# Designing a minibinder against a grass expansin

A tryptophan on a beta strand marks this site on a grass (Poaceae) expansin, alongside two phenylalanines, a tyrosine and several polar residues. The binder is a three-helix protein of 66 residues. All structures and binding effects here, however plausible, are computed rather than measured.

Target sequence: MAAGMRFLQLFAAVLAFSFVPAKWRMWRQGGLRFTISGFNYFELVLVTNIAMSGSIKSMSVKGTNTAWIPMSQNWGANWQCLAGLKGQALSFAITSSGGQYKVFQDVVPAWWLFGQTFSTWQQFDY

Starting binder: DKELEELERKFKKKIHKQVDEFAKKNGLSPKETEKIKKGVDKHVDEMMSSPDRDKYKEMFKRTLKQ

The two are predicted to dock like this:
């Protein structure tokens, strides 16, 4: 009797989790986060909290005073560029490995410093 | 243009030195450090191939003065 109830409860919990829309799970986790490392004229950006696959196919950065600058992938979600971006708000254009394209407009404020992490509420969909 | 090529060489050397300092401060492995340097070299090669080479020449000069 008790063993059958526990098994059914575990089975129901698994099914209930499977029916939770990906949109709601994404809302609980928040959006992409950007950690900016480097030094003058060099930026190494780590992207975290990427939905599902956790991978990025391509990435570009734009400062207030720049055009879009293609970034190079290093390892995992670390992306680098060689540009003077200090003192400028930063935007990112990102294509996920799943093929979604999003622009993260002005998600880094102009007063940013190396070593800081900036959270967003923008996230890739399924 | 020999001046631009010499500026490129000096700029790469300076950025590579700064990458080494950054890697030391942040505990990066030699493999991670080399990956960053390869990326820097790729970015510089793209700048040298750009129609906007003249603006990168000025950026190289400005960076070398710092």
């Amino acid at each position: 009797m008790a063993a059958g109830m526990r098994f059914l409860q575990l089975f129901a919990a698994v099914l209930a989790f499977s029916f939770v829309p990906a949109k709601w799970r994404m809302w609980r986790q928040g959006g992409l986060r950007f950690t900016i490392s480097g030094f003058n004229y060099f930026e190494l950006v780590l992207v975290t909290n990427i939905a599902m696959s956790g991978s990025i196919k391509s990435m570009s950065v734009k400062g207030t005073n720049t055009a879009w600058i293609p970034m190079s992938q290093n390892w995992g979600a670390n992306w680098q560029c060689l540009a003077g971006l200090k003192g400028q708000a930063l935007s990112f254009a990102i294509t996920s490995s799943g093929g979604q394209y999003k622009v993260f407009q002005d998600v880094v404020p102009a007063w940013w410093l190396f070593g800081q992490t900036f959270s967003t509420w923008q996230q890739f969909d399924y | 243009d020999k001046e631009l090529e010499e500026l490129e060489r000096k700029f790469k050397k300076k950025i590579h030195k700064q990458v080494d300092e950054f890697a030391k401060k942040n505990g990066l492995s030699p493999k991670e450090t080399e990956k960053i340097k390869k990326g820097v070299d790729k970015h510089v090669d793209e700048m040298m191939s750009s129609p906007d080479r003249d603006k990168y020449k000025e950026m190289f000069k400005r960076t070398l003065k710092q």

Initially, the binder's first helix lies across target Phe39 and Leu82, the second covers target Phe42, Trp75 and Gln80, and the third meets target Tyr41. Each candidate mutates the current lead, beginning with this design, and only predicted improvements carry forward.

## Candidate 1

Problem: If Ile36Val+His43Phe were adopted, would it be worth keeping?

Solution: No, predicted binding declines sharply. Both helix 2 residues originally hydrogen-bond to target Gln80. The binder now sits differently, its Val36 against target Tyr41 and its Phe43 against target Phe42, Leu44 and Trp75. Phenylalanine cannot replace histidine's hydrogen bond, though either mutation could be responsible.

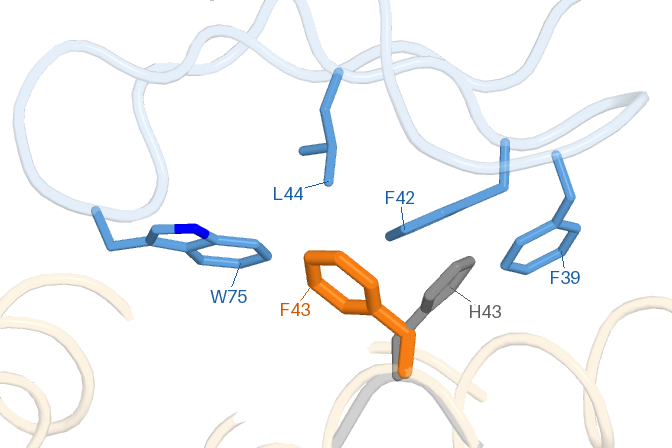
His43Phe with target Phe42, Leu44 and Trp75 in blue, the old side chain gray and the new orange, the old binder overlaid on the new pose. Here and below, any dashes link polar atoms that lie close in one sampled model; the text counts only contacts that most of the models share.

## Candidate 2

Problem: Is Gln18Arg+Gln66Thr likely to strengthen binding?

Solution: No, it is predicted to weaken it greatly. Binder position 18 leaves target Phe39 and only grazes Leu82, while the binder's last residue loses its hydrogen bond to target Asn40. The binder shifts, also shedding contacts with target Asn74 and Trp75.

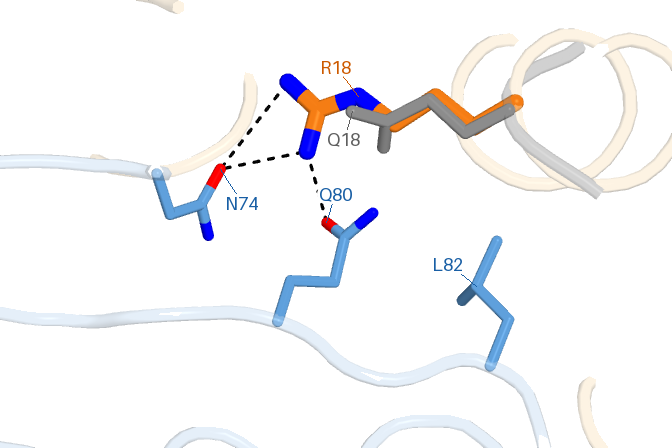
Gln18Arg with target Asn74, Gln80 and Leu82, the old binder overlaid on the new pose.

## Candidate 3

Problem: Would Phe11Trp strengthen the binder's grip?

Solution: No, the modelled grip is far weaker. Phe11, in helix 1, rests on target Leu82; with tryptophan, the binder cannot be placed reliably. The larger ring may not fit.

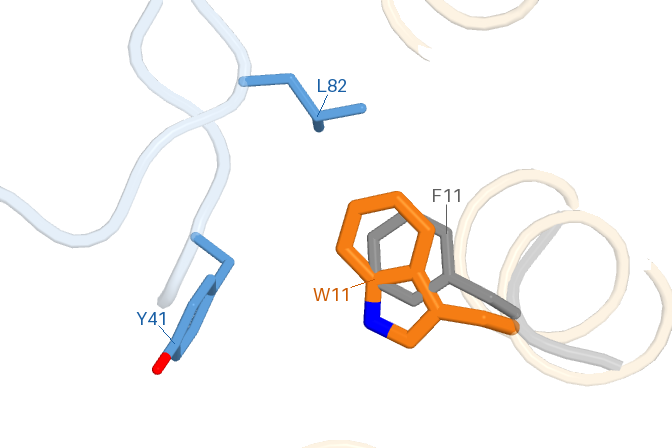
Phe11Trp with target Tyr41 and Leu82.

## Candidate 4

Problem: Would Gln18Ile+Phe22Tyr make the binder better?

Solution: Probably not; the prediction looks worse. Both helix 1 residues originally touch target Phe39, and binder Phe22 also covers target Ser37, Gly38 and Leu44. In a new orientation, both meet target Tyr41 instead, with the isoleucine also reaching Leu82. Their effects cannot be separated.

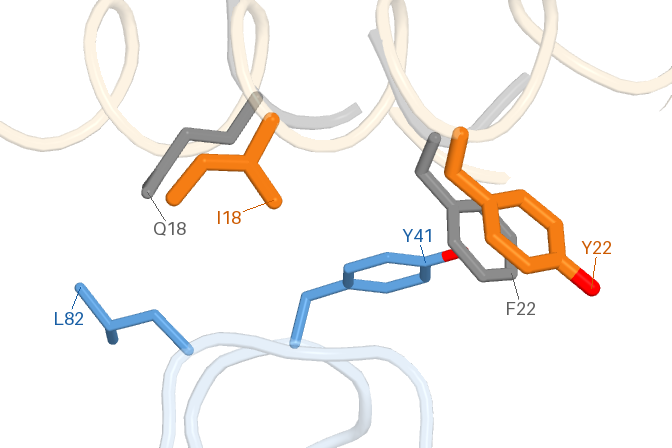
Gln18Ile+Phe22Tyr with target Tyr41 and Leu82, the old binder overlaid on the new pose.

## Candidate 5

Problem: Would Ile15Met+Glu46Gln be worth keeping?

Solution: No, computed binding declines. Binder Ile15 bridges target Phe39 and Leu82, whereas methionine touches only Phe39. Binder position 46 makes no lasting contact either way, so the lost bridge is a plausible but unproven cause.

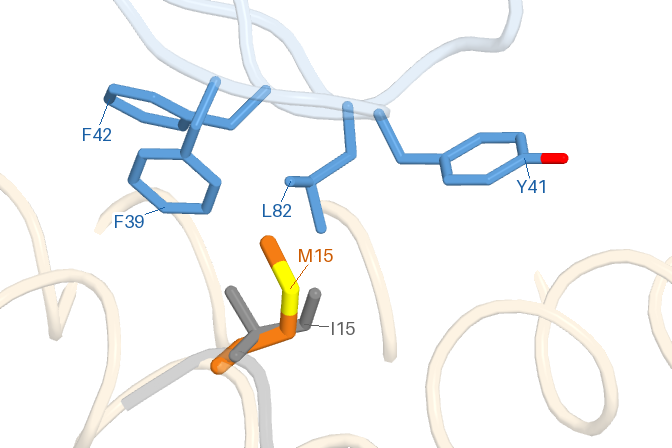
Ile15Met with target Phe39 and Leu82.

## Candidate 6

Problem: Is Val19Phe likely to strengthen binding?

Solution: No, much weaker binding is expected. Val19, in helix 1, sits against target Phe39, and the mutant finds no convincing placement. An aromatic ring probably crowds a space that suits valine.

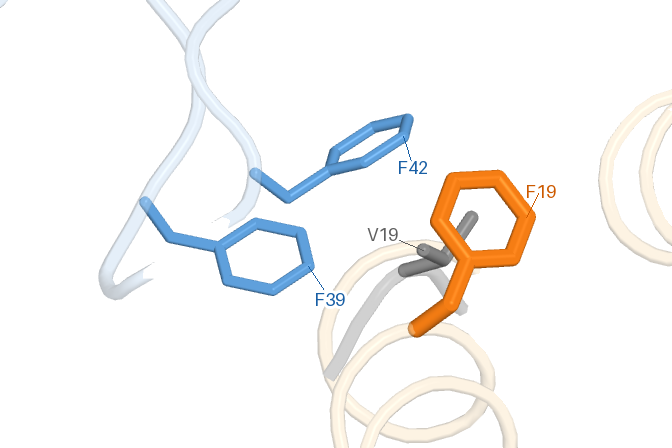
Val19Phe with target Phe39 and Phe42.

## Candidate 7

Problem: Would Phe11Leu tighten the binder's hold?

Solution: No, the predicted hold weakens greatly. Without the ring against target Leu82, the binder's position becomes uncertain. Since larger tryptophan and smaller leucine both fare poorly, phenylalanine's shape seems to matter beyond its hydrophobicity.

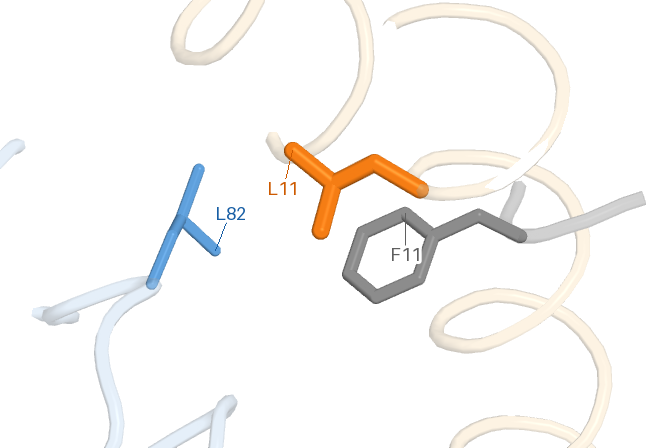
Phe11Leu with target Leu82.

## Candidate 8

Problem: Would Ile36Ser make the binder better?

Solution: Probably not; it looks far worse in the model. Binder Ile36 nestles against target Phe42 and Trp75, its backbone hydrogen-bonding to Gln80. Serine yields no dependable arrangement, probably being too small and polar for those rings.

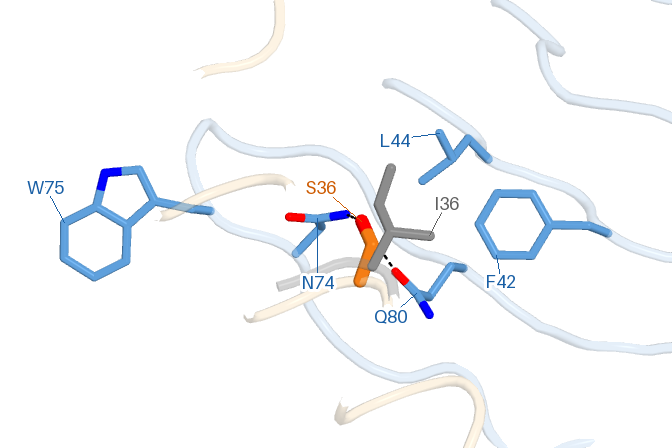
Ile36Ser with target Phe42, Trp75 and Gln80.

## Candidate 9

Problem: If Gly39Asn were adopted, would it be worth keeping?

Solution: Yes, predicted binding improves greatly. Gly39, in helix 2, only brushes target Gln80. Asparagine lies against target Ser72 and Gln80 and hydrogen-bonds to the backbone of Gln73, apparently filling a polar gap. This becomes the current lead.

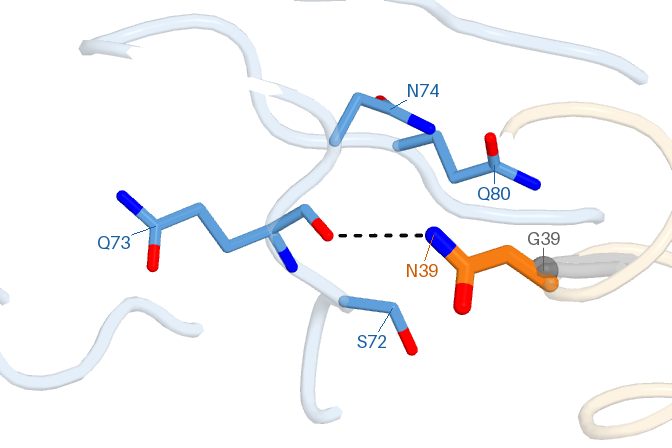
Gly39Asn with target Ser72, Gln73 and Gln80.

## Candidate 10

Problem: Is Gln18Arg+His43Gln likely to strengthen binding?

Solution: No, a large loss is predicted. Binder Gln18 touches target Phe39, while binder His43 lies along target Gln80, Cys81 and Leu82 and hydrogen-bonds to the Gln80 backbone. Neither replacement keeps a stable contact, and the binder slides, losing others too. Either mutation could be responsible.

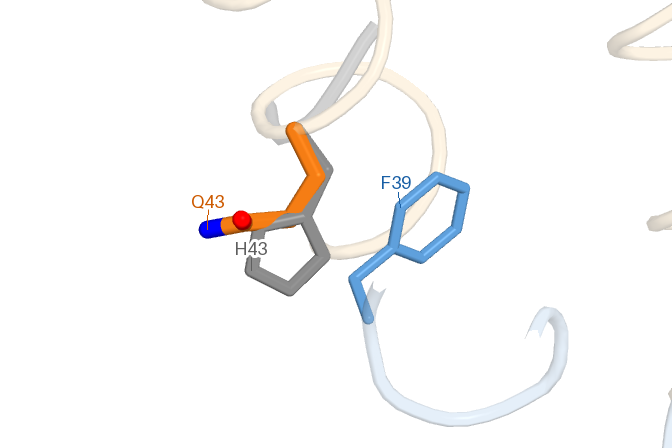
His43Gln with target Phe39, the old binder overlaid on the new pose.

## Candidate 11

Problem: Would Asn39Tyr strengthen the binder's grip?

Solution: No, the computed grip is much weaker. The amide that bonds to target Gln73 is gone, and no clear binding mode emerges. Tyrosine may be too bulky here.

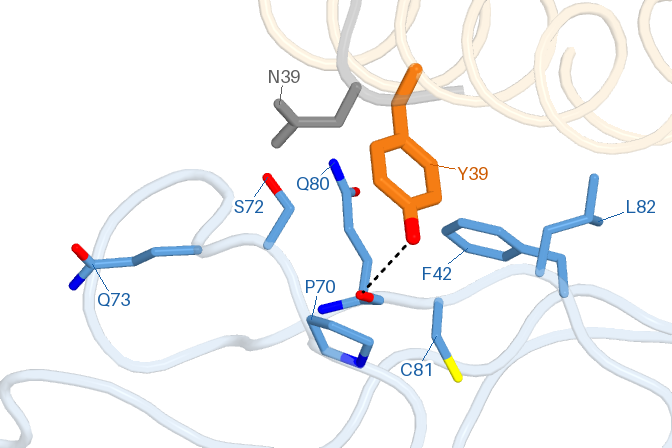
Asn39Tyr with target Ser72, Gln73 and Gln80.

## Candidate 12

Problem: Would Leu28Val make the binder better?

Solution: Probably not; the prediction is far worse. In the current lead, loop residue Leu28 leans on target Trp75. Valine, one carbon shorter, scarcely reaches it, suggesting that length matters.

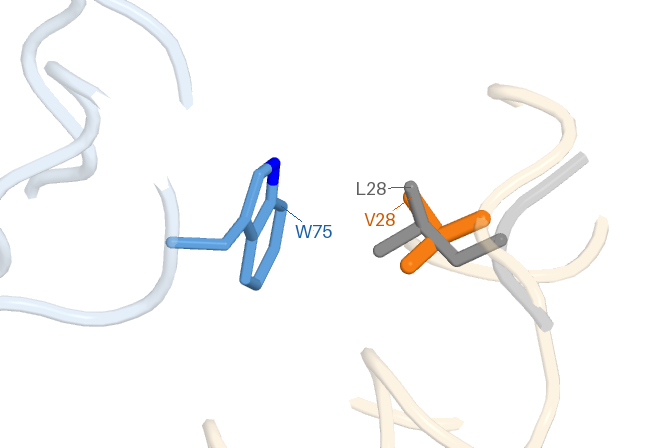
Leu28Val with target Trp75.

## Candidate 13

Problem: Would Asn39Thr be worth keeping?

Solution: No, modelled binding falls steeply. Threonine still touches target Gln80 and hydrogen-bonds to Asn74, but loses Ser72 and the Gln73 backbone bond. Polarity without asparagine's reach appears insufficient.

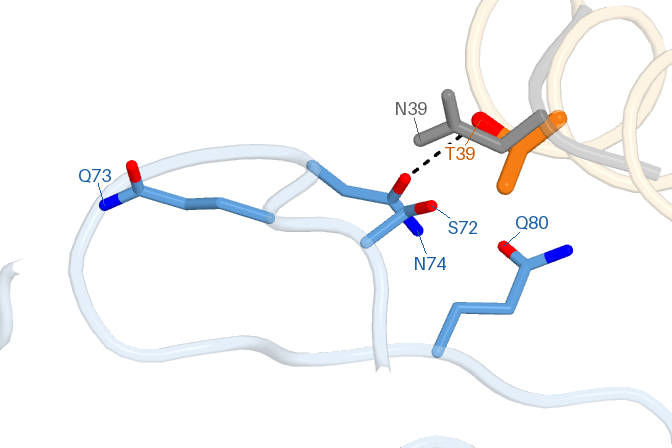
Asn39Thr with target Ser72, Gln73, Asn74 and Gln80.

## Candidate 14

Problem: Is Asn39Arg likely to strengthen binding?

Solution: No, binding is expected to weaken greatly. Asparagine's fit beside target Ser72 and Gln73 gives way to an uncertain placement. Long, charged arginine probably cannot mimic a compact, neutral amide.

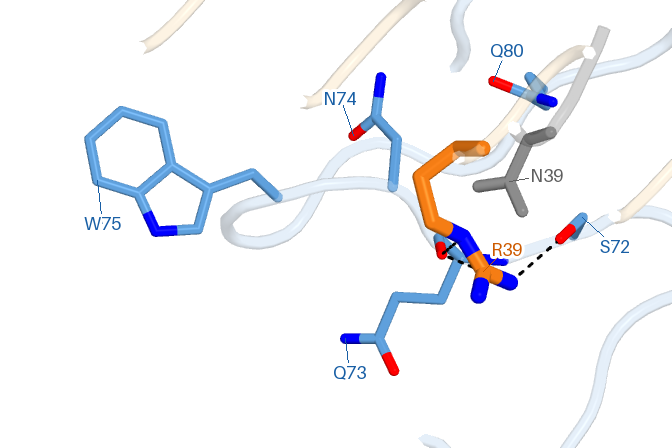
Asn39Arg with target Ser72, Gln73 and Gln80.

## Candidate 15

Problem: Would Gln18Ile alone tighten the binder's hold?

Solution: No, the predicted hold is far weaker. Isoleucine still touches target Phe39, but binder Ile15 and Val19 lose that ring, and binder Gln66 loses its bond to target Asn40. The branched side chain may disturb how helix 1 sits, though its own contact explains little.

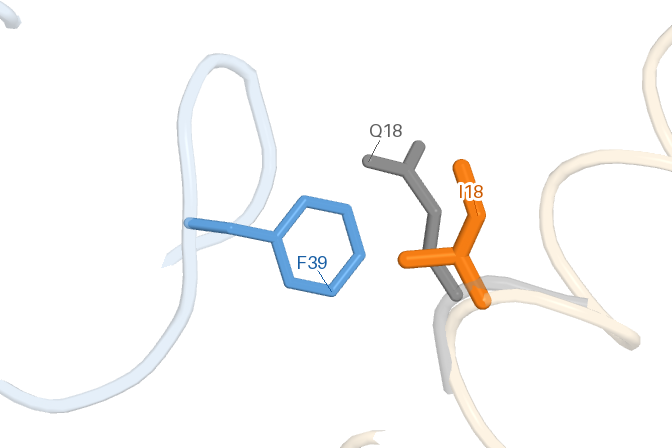
Gln18Ile with target Phe39.

## Candidate 16

Problem: Would Ile36Met+Thr63Val make the binder better?

Solution: Probably, yes; predicted binding improves. Methionine keeps isoleucine's contacts with target Phe42, Trp75 and Gln80, and valine, like threonine, meets target Tyr41. Binder Val40 gains contact with target Leu82. Flexible methionine or nonpolar valine may settle better against the rings, but neither is tested alone. Both carry forward.

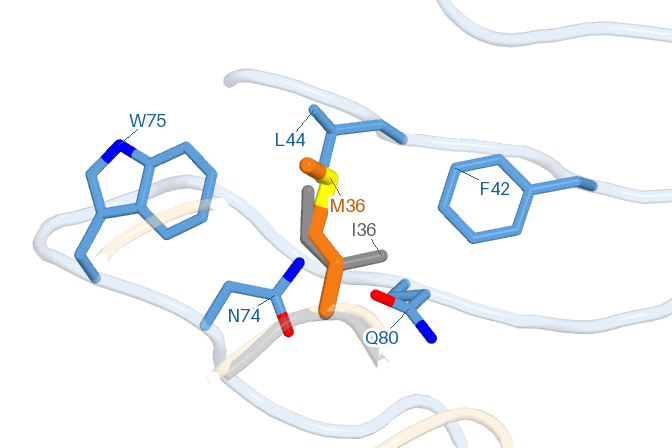
Ile36Met with target Phe42, Trp75 and Gln80.

## The final design

The best design is candidate 16, carrying Ile36Met+Gly39Asn+Thr63Val. It is predicted to bind far better than the start, with a confidently modelled interface.

Final binder: DKELEELERKFKKKIHKQVDEFAKKNGLSPKETEKMKKNVDKHVDEMMSSPDRDKYKEMFKRVLKQ

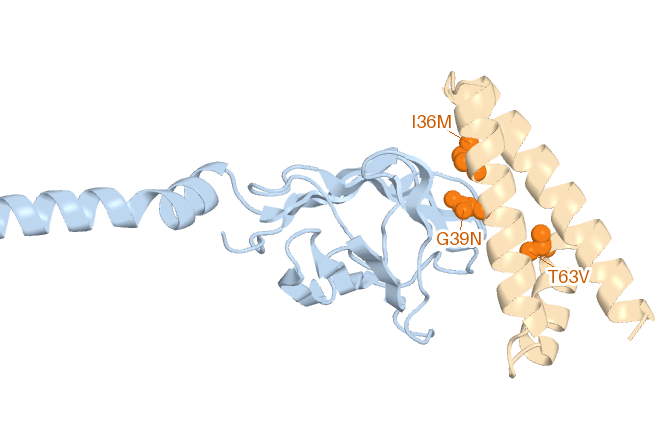
The final complex, target pale blue and binder pale orange, with Ile36Met+Gly39Asn+Thr63Val as orange spheres.

## What this target wants

The predictions favor closely fitted hydrophobic side chains. On helix 1, Phe11 meets target Leu82, while binder Ile15, Val19 and Phe22, joined by polar Gln18, surround target Phe39. Binder Leu28 and a methionine or isoleucine at 36 cover target Trp75. Binder Val40 and Met47 meet target Leu82, and binder Met59 and Val63 meet target Tyr41.

They also favor two helix 2 side chains that hydrogen-bond to the target's backbone: Asn39 to target Gln73, and His43 to target Gln80, although His43 is only ever mutated alongside another residue.

In the binder, the predictions argue against resizing Phe11, enlarging Val19, shortening Leu28, placing isoleucine at 18 or serine at 36, and using glycine, threonine, tyrosine or arginine at 39.